# Side-chain swaps in a minibinder against a lysozyme inhibitor domain protein

The target is a C-type lysozyme inhibitor domain-containing protein from Sphingomonadales.

Target sequence: MRRSAPLALAAATLMLAACASTPARTGTSYDCDRGTRLVVNYLPNAAIVRVNGRQTMTLRSTPANMGQIYENKSGARLHRTGNSVTWNTALRSAPESCRVAMRPL

Starting binder: QNFFPEFRRAIRRYFPSSKRRIAERIVNRYKKIYNAKEEILFKIADEAKERGDEERAERVEDRPMALSARFQAELAKRMIRIANQ

Co-folded model of the target and the binder:
């Protein structure tokens, strides 16, 4: 079966469109079960998380069996599996379930 | 987002075997360079936070986002060039 690069240009173009899926200004918004609101910018080895419109923290990627885990030394942890996210901190260690925010911003 | 695995998957899916090896080597090289630059930027941000300079730390955090976007775009251009050889 010939797989000369007839769609390699299309695949590369889709990867460029994936670059647009990382909005520099807003990130991905989540609403969590207990009222926490997150805005997350994902990077290859980290996630930059803004909590409730205030605090920004950088979480480093750590190995995961499923999905992606991001955490810092202070005990904040974000676990992403597809569109599902859980969030906790050292002070509120019970994870919240978070979903992509429904409101347009 | 970690775009490096996405490039590897597209190469395996769409590139012929004759081009696949060089394309994957380029992705690996870009990943190494990106990781080194990202770590430097995170160290700068960490040091600013240790000094209590939160404004500088937040300003520096924008730089990894721009770096990621630039590397993704440059790598995509390289992949297009290889695909068209």

Every structure and every effect on binding below is a computational call on a predicted interface, with nothing measured.

## Helices 2 and 3 against the target's strands and loops

The first mutant changes glutamate 39 to aspartate in binder helix 2 and alanine 69 to serine in helix 3. Glu39 forms a salt bridge with target Arg60, while Ala69 has no steady partner. Should these swaps be adopted, the target is predicted to be held far more weakly. No reliable placement of the binder emerges. The shorter aspartate may struggle to reach Arg60, but serine could also destabilize its helix. The starting design remains the baseline.

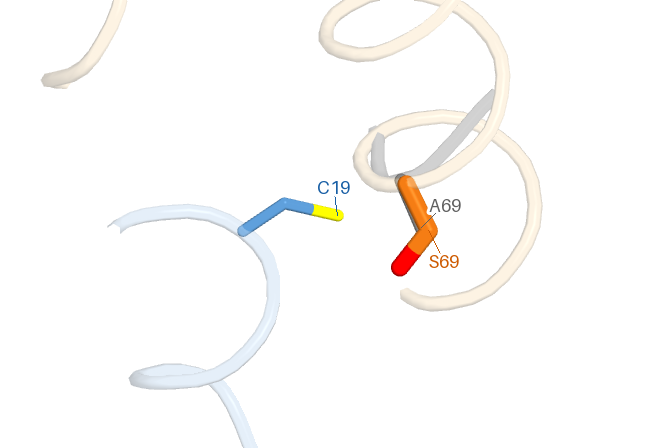
Alanine 69 to serine near target Cys19, overlaid on the baseline pose, with the old side chain gray, the new one orange and the target blue. Each close-up shows one of several predicted models, with close polar atoms joined by dashes; a bond that most other predictions lack is treated as absent in the text.

Next come glutamate 61 to glutamine and alanine 73 to lysine, both in helix 3. Glu61 rests against target Ile48 and hydrogen-bonds to target Thr58; Ala73 makes no lasting contact. Assessed computationally, this binder outperforms the baseline, and both swaps carry forward. Gln61 contacts and hydrogen-bonds to target Thr56, while Lys73 finds no partner. A neutral amide may suit this uncharged patch better than a carboxylate, though neither swap is tested alone.

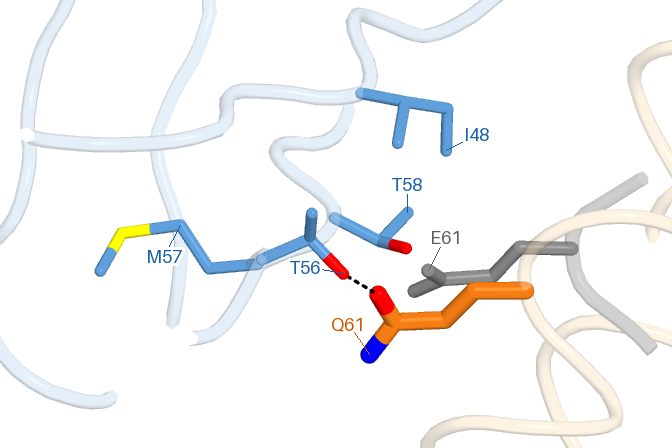
Glutamate 61 to glutamine beside target Ile48, Thr56, Met57 and Thr58.

Tyrosine 34 to lysine in helix 2 is paired with glutamate 54 to arginine in helix 3. Tyr34 lies against Pro44 in a target loop, and Glu54 only grazes target Gln55. In simulations of the complex, the mutant is predicted to bind far less favorably than the baseline. Its position on the target becomes uncertain. Losing an aromatic face against the proline is a plausible cause, although the added positive charge could also matter.

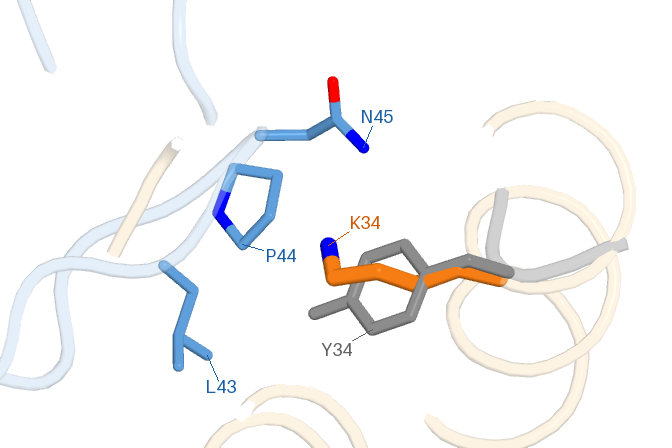
Tyrosine 34 to lysine, overlaid on the baseline pose, with target Leu43, Pro44 and Asn45.

Phenylalanine 42 to tyrosine alters a helix 2 ring that sits against target Ala46, Thr58 and Arg60. With this swap adopted, the expected hold on the target is much weaker. The prediction settles on no dependable arrangement. Since the only addition is a hydroxyl, the site probably lacks either the room or a hydrogen-bond partner for it.

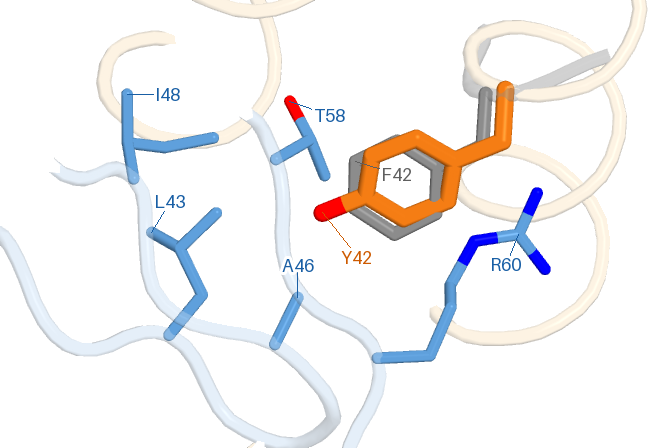
Phenylalanine 42 to tyrosine, overlaid on the baseline pose, among target Leu43, Ala46, Ile48, Thr58 and Arg60.

Another mutant combines glutamate 38 to methionine in helix 2 with aspartate 62 to arginine in helix 3. Glu38 touches and hydrogen-bonds to target Asn45, whereas Asp62 has no regular contact. On assessment, the binder is predicted to outperform the baseline, so both swaps stay.

Met38 only brushes target Pro44 and Ala46, but the binder shifts. Its Phe7 reaches target Leu14, its Tyr34 hydrogen-bonds to the backbone of target Pro44, and its Phe42 meets target Leu59, while its Gln72 leaves target Cys19. The gain may come from this reseating, which either swap could drive.

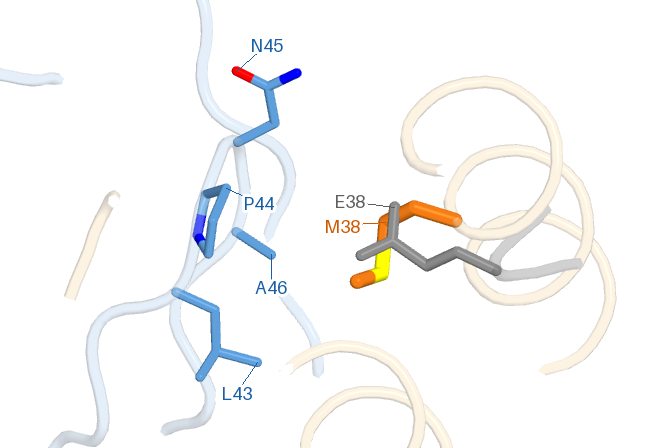
Glutamate 38 to methionine next to target Leu43, Pro44, Asn45 and Ala46.

Asparagine 2 to isoleucine, in the binder's opening loop, comes with aspartate 46 to glutamate in helix 2. Asn2 leans on target Pro44, and Asp46 on target Lys73. In simulations, this mutant's computed binding is much less favorable than the baseline's. Ile2 loses the proline, while Glu46 forms salt bridges with target Arg60 and Lys73. The loss at Pro44 may outweigh them; in any case, new salt bridges do not guarantee a better interface.

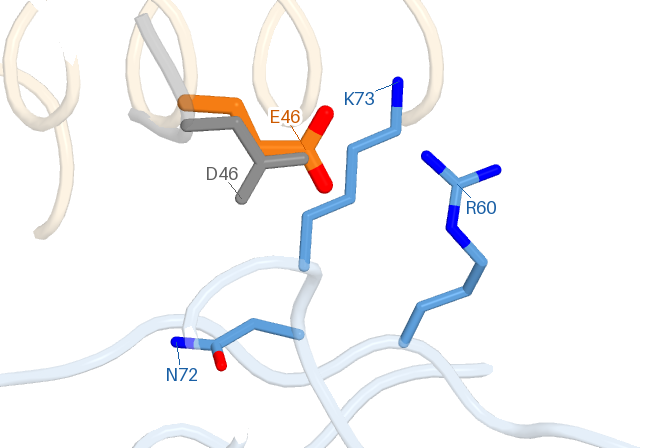
Aspartate 46 to glutamate with target Arg60, Asn72 and Lys73.

## The N-terminal regions of target and binder

Glutamine 72 to glutamate changes a helix 3 residue that touches target Ala18 and hydrogen-bonds to its backbone. Should it be adopted, the modelled grip on the target will be far weaker. Glu72 merely skims target Cys19 and Thr22, and binder Phe7 and Ile80 come away from target Leu14 and Ala11, respectively. Glutamate cannot donate a hydrogen bond as the amide can, and its charge is probably unwelcome along this largely nonpolar stretch.

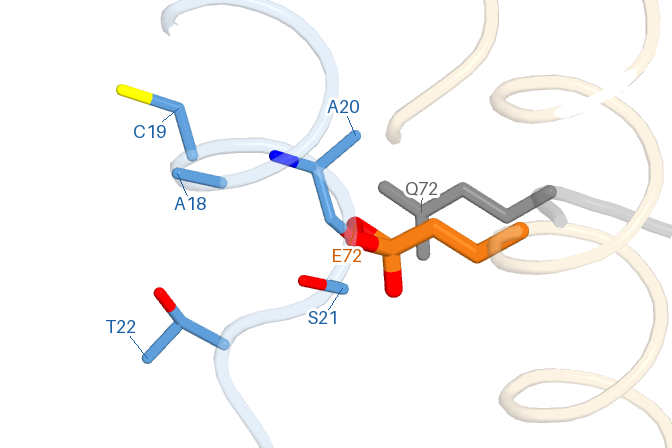
Glutamine 72 to glutamate beside the target segment from Ala18 to Thr22.

Glutamine 1 to proline replaces a residue whose backbone hydrogen-bonds to that of target Tyr42. Assessed in the model, the binder performs about like the baseline, which is kept. Pro1 makes only glancing contact with target Tyr42, Leu43 and Pro44. The pose moves, separating binder Phe7 from target Leu14 and loosening binder Gln72 from target Ala18. The bond to Tyr42 therefore looks dispensable here.

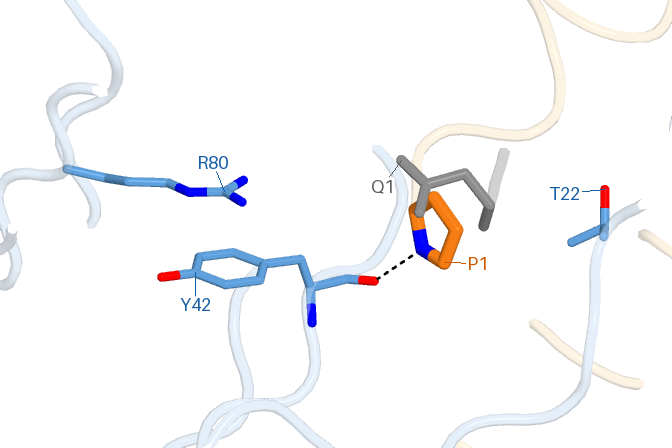
Glutamine 1 to proline with target Thr22, Tyr42 and Arg80.

Phenylalanine 7 to tyrosine in helix 1 is tested with glutamine 72 to alanine. Phe7 rests on target Leu14, and Gln72 has its hold on target Ala18. In the simulated complex, the mutant is predicted to bind less favorably than the baseline. The binder shifts, leaving Tyr7 just within reach of target Ala17, Ala72 without a partner, and Ile80 off target Ala11. Poorer contact with the target's N-terminal region is a likely cause, and either swap could be responsible.

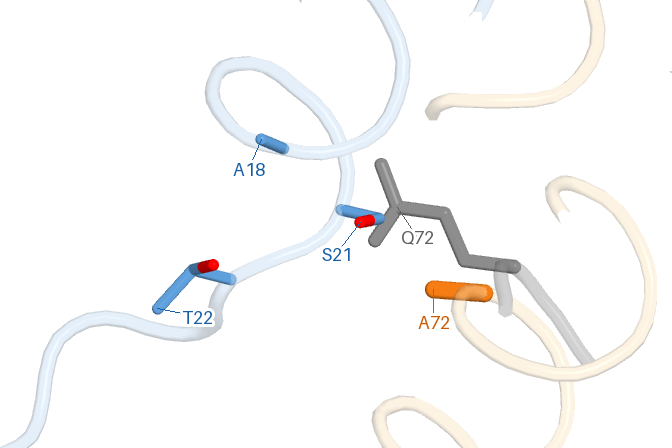
Glutamine 72 to alanine near target Ala18, Ser21 and Thr22.

## Around target Thr58

Proline 64 to methionine falls within helix 3, where the proline touches target Ile48. Should this swap be adopted, the target is predicted to be held more tightly, and the swap joins the baseline.

Met64 lies against target Thr58. Binder Tyr14 gains target Leu9, binder Lys49 hydrogen-bonds to the backbone of target Thr56, and binder Gln61 moves its packing from target Thr56 to Ile48. Binder Phe42 and Asp46 give up packing against target Leu59 and Lys73, respectively. Methionine plausibly helps by supplying a flexible nonpolar side chain and the backbone NH that proline denies a helix.

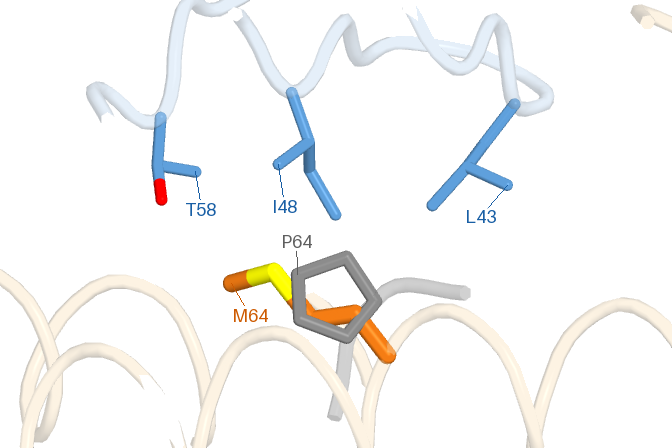
Proline 64 to methionine facing target Leu43, Ile48 and Thr58.

Phenylalanine 42 to methionine is coupled with glutamine 85 to leucine at the binder's C-terminus. Phe42 covers target Ala46, Thr58 and Arg60, and Gln85 has a faint contact with target Arg3. Evaluated together, the swaps give a predicted performance much like the baseline's and are not kept.

Met42 retains Thr58 and Arg60, while Leu85 has no steady partner. Binder Asp46 gains a salt bridge to target Arg60 and binder Met64 reaches target Leu43, but binder Tyr14 loses target Leu9. Position 42 seems to need a well-fitting nonpolar group more than an aromatic ring.

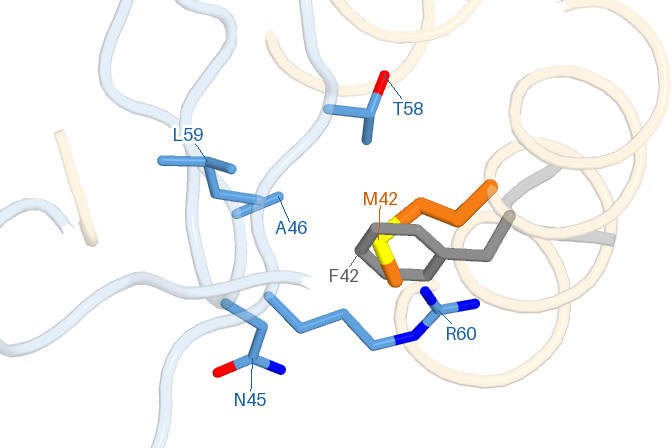
Phenylalanine 42 to methionine among target Asn45, Ala46, Thr58, Leu59 and Arg60.

Tyrosine 14 to phenylalanine in helix 1 accompanies lysine 49 to glutamate in helix 2. Tyr14 sits on target Leu9, and Lys49 bonds to the backbone of target Thr56. From simulations, this mutant is expected to bind more favorably than the baseline and replaces it.

Glu49 hydrogen-bonds to both the backbone and side chain of target Thr58, and binder Ala45 closes onto the same threonine. Phe14 only grazes Leu9. A carboxylate can accept bonds from both an NH and a hydroxyl, which offers an explanation, though the swaps are not separated.

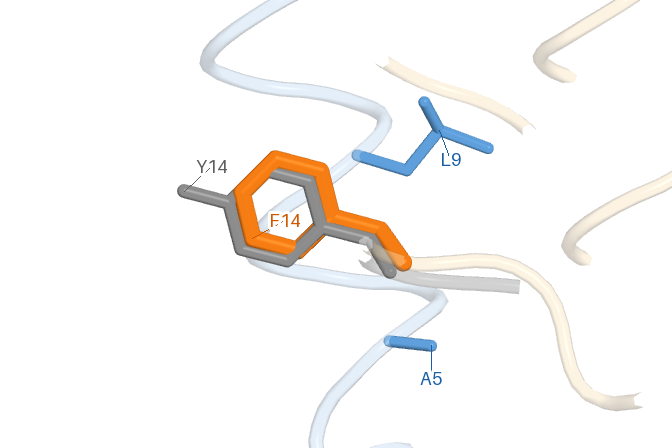
Tyrosine 14 to phenylalanine near target Ala5 and Leu9.

## Helix 1 and the polar contacts on the strands

Phenylalanine 7 to leucine is combined with glutamate 49 to serine. In this baseline Phe7 has no steady target contact, while Glu49 bonds to target Thr58. If both are adopted, the target is expected to be held far more weakly.

Leu7 reaches target Leu14, but Ser49 has no partner. In the shifted pose, binder Phe42 gains target Leu59 and binder Gln72 meets target Pro44. Binder Gln1, Asn2 and Ala45 lose their contacts with target Tyr42, Pro44 and Thr58, respectively. Serine is probably too short to reach Thr58, although the leucine may also contribute to the shift.

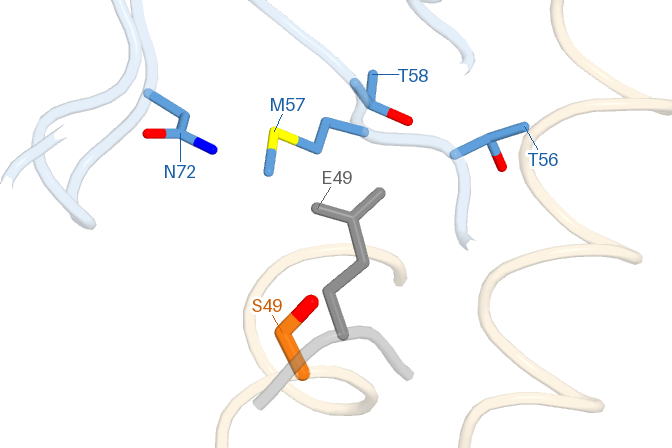
Glutamate 49 to serine with target Thr56, Met57, Thr58 and Asn72.

Phenylalanine 7 to histidine comes with glutamate 58 to tryptophan in helix 3. Phe7 again starts without a partner, and binder Glu58 forms a salt bridge with target Arg50. Assessed computationally, the binder underperforms the baseline. His7 contacts target Met15, Trp58 makes no lasting contact, and the pose shifts, taking binder Gln1 and Asn2 off target Tyr42 and Pro44. The lost salt bridge is one suspect and a disturbed helix 1 is another.

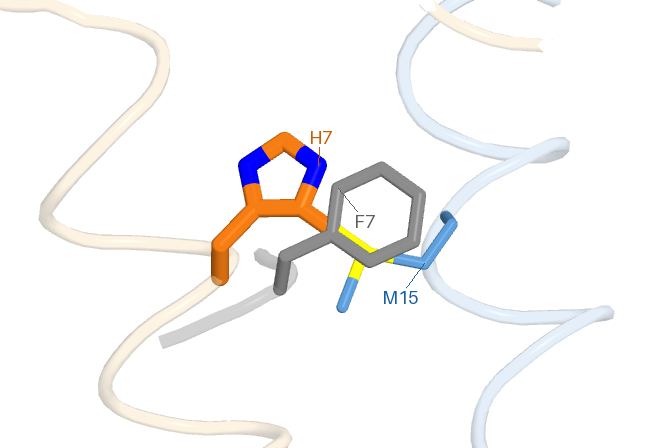
Phenylalanine 7 to histidine beside target Met15, with the old binder overlaid on the new pose.

Glutamate 6 to proline affects a helix 1 residue with no regular target contact. In complex with the target, the mutant's modelled binding is less favorable than the baseline's. Pro6 has no partner either, yet the binder moves: its Phe42 gains target Leu59, while its Gln1 and Asn2 lose target Tyr42 and Pro44. Proline may distort the start of the helix and so misplace its neighbours.

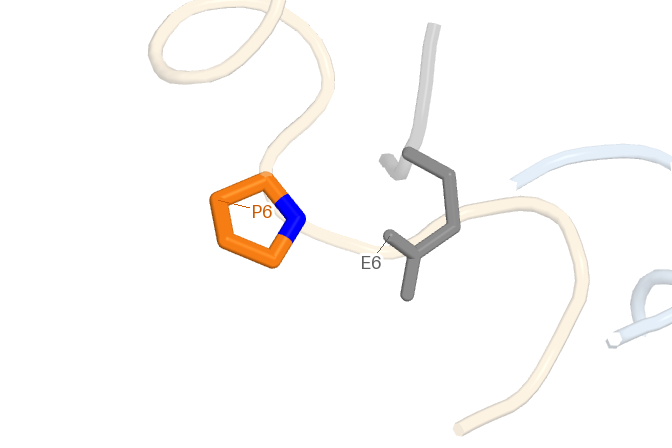
Glutamate 6 to proline, with the old binder overlaid on the new pose and no target residue near enough to draw.

## Helix 3 over target Leu43 and Ile48

Phenylalanine 14 to aspartate is paired with methionine 64 to tyrosine. Phe14 lightly touches target Leu9, and Met64 rests on target Thr58. Should the pair be adopted, the predicted hold on the target will be much weaker.

Asp14 has no steady partner. Tyr64 spreads over target Leu43, Ile48 and Thr58, but that threonine loses its contact with binder Ala45 and its side-chain bond to binder Glu49. The bulky ring may crowd helix 2 away, and aspartate may be a poor neighbour for the target's nonpolar N-terminal region.

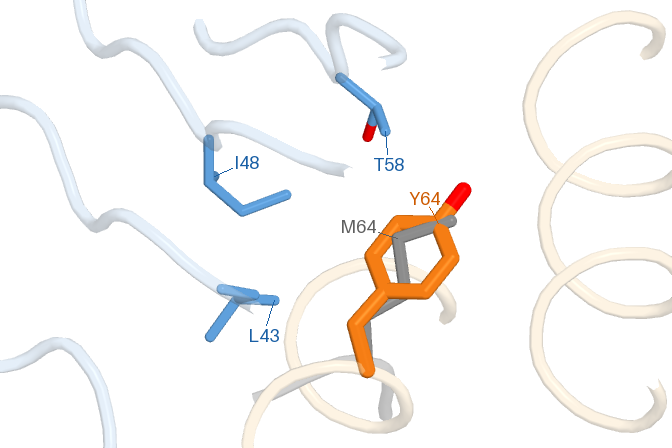
Methionine 64 to tyrosine against target Leu43, Ile48 and Thr58.

Methionine 65 to glutamate and glutamine 72 to histidine both lie in helix 3. Met65 contacts target Asn41, Leu43 and Ile48, while Gln72 now only brushes target Ala17. On assessment, the binder is predicted to perform about like the baseline, which stays.

Glu65 hydrogen-bonds to Asn41 and still lies against Leu43 and Ile48, and His72 meets target Ala18. Binder Pro16 and Ile80 gain target Leu7 and Ala11, respectively, and binder Asp46 forms a salt bridge with target Arg60. The added contacts do not explain the level result, though the cost of partly burying a charge might offset them.

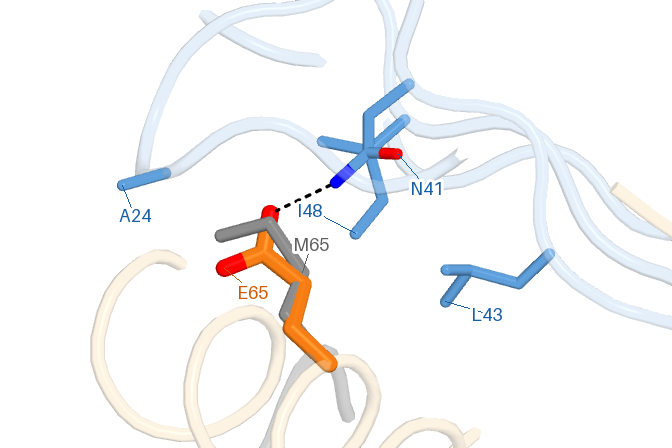
Methionine 65 to glutamate with target Ala24, Asn41, Leu43 and Ile48.

## The interface as a whole

The best design carries Phe14, Met38, Glu49, Gln61, Arg62, Met64 and Lys73. It is predicted to bind far better than the start, with a confidently modelled interface.

Its sequence: QNFFPEFRRAIRRFFPSSKRRIAERIVNRYKKIYNAKMEILFKIADEAEERGDEERAERVQRRMMALSARFQKELAKRMIRIANQ

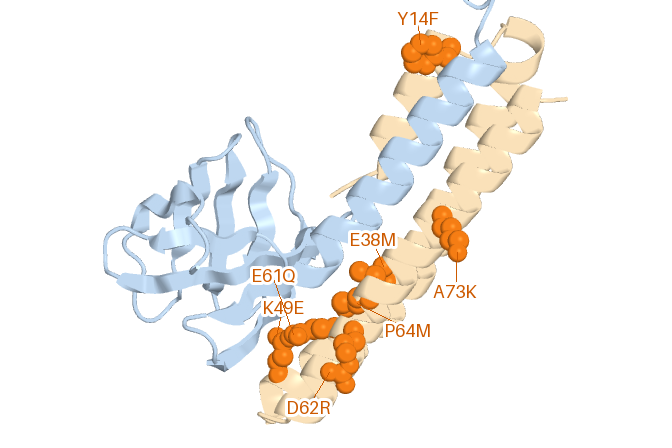
The whole final complex, with the target pale blue, the binder pale orange and the side chains that differ from the start as orange spheres.

The predictions favor a binder that surrounds target Pro44 with Asn2 and the aromatic rings of Phe3, Phe4 and Tyr34, while its Asn35 hydrogen-bonds to target Asn45. Across the target's strands they favor nonpolar side chains that fit without crowding: phenylalanine or methionine at binder position 42, alanine at 45 and methionine at 64. Position 65 covers target Leu43 and Ile48 with methionine and appears to tolerate glutamate.

Around that core, the favored polar groups are binder Glu49 and Gln61 bonding to target Thr58, and binder Glu39, Asp46 and Glu58 pairing with target Arg60, Lys73 and Arg50, respectively.

Single swaps argue against tyrosine at binder position 42, glutamate at 72 and proline at 6. Paired swaps caution, less directly, against shortening Glu39 or Glu49, replacing Asn2, Phe7, Tyr34 or Glu58, and placing aspartate at 14 or a bulky ring at 64.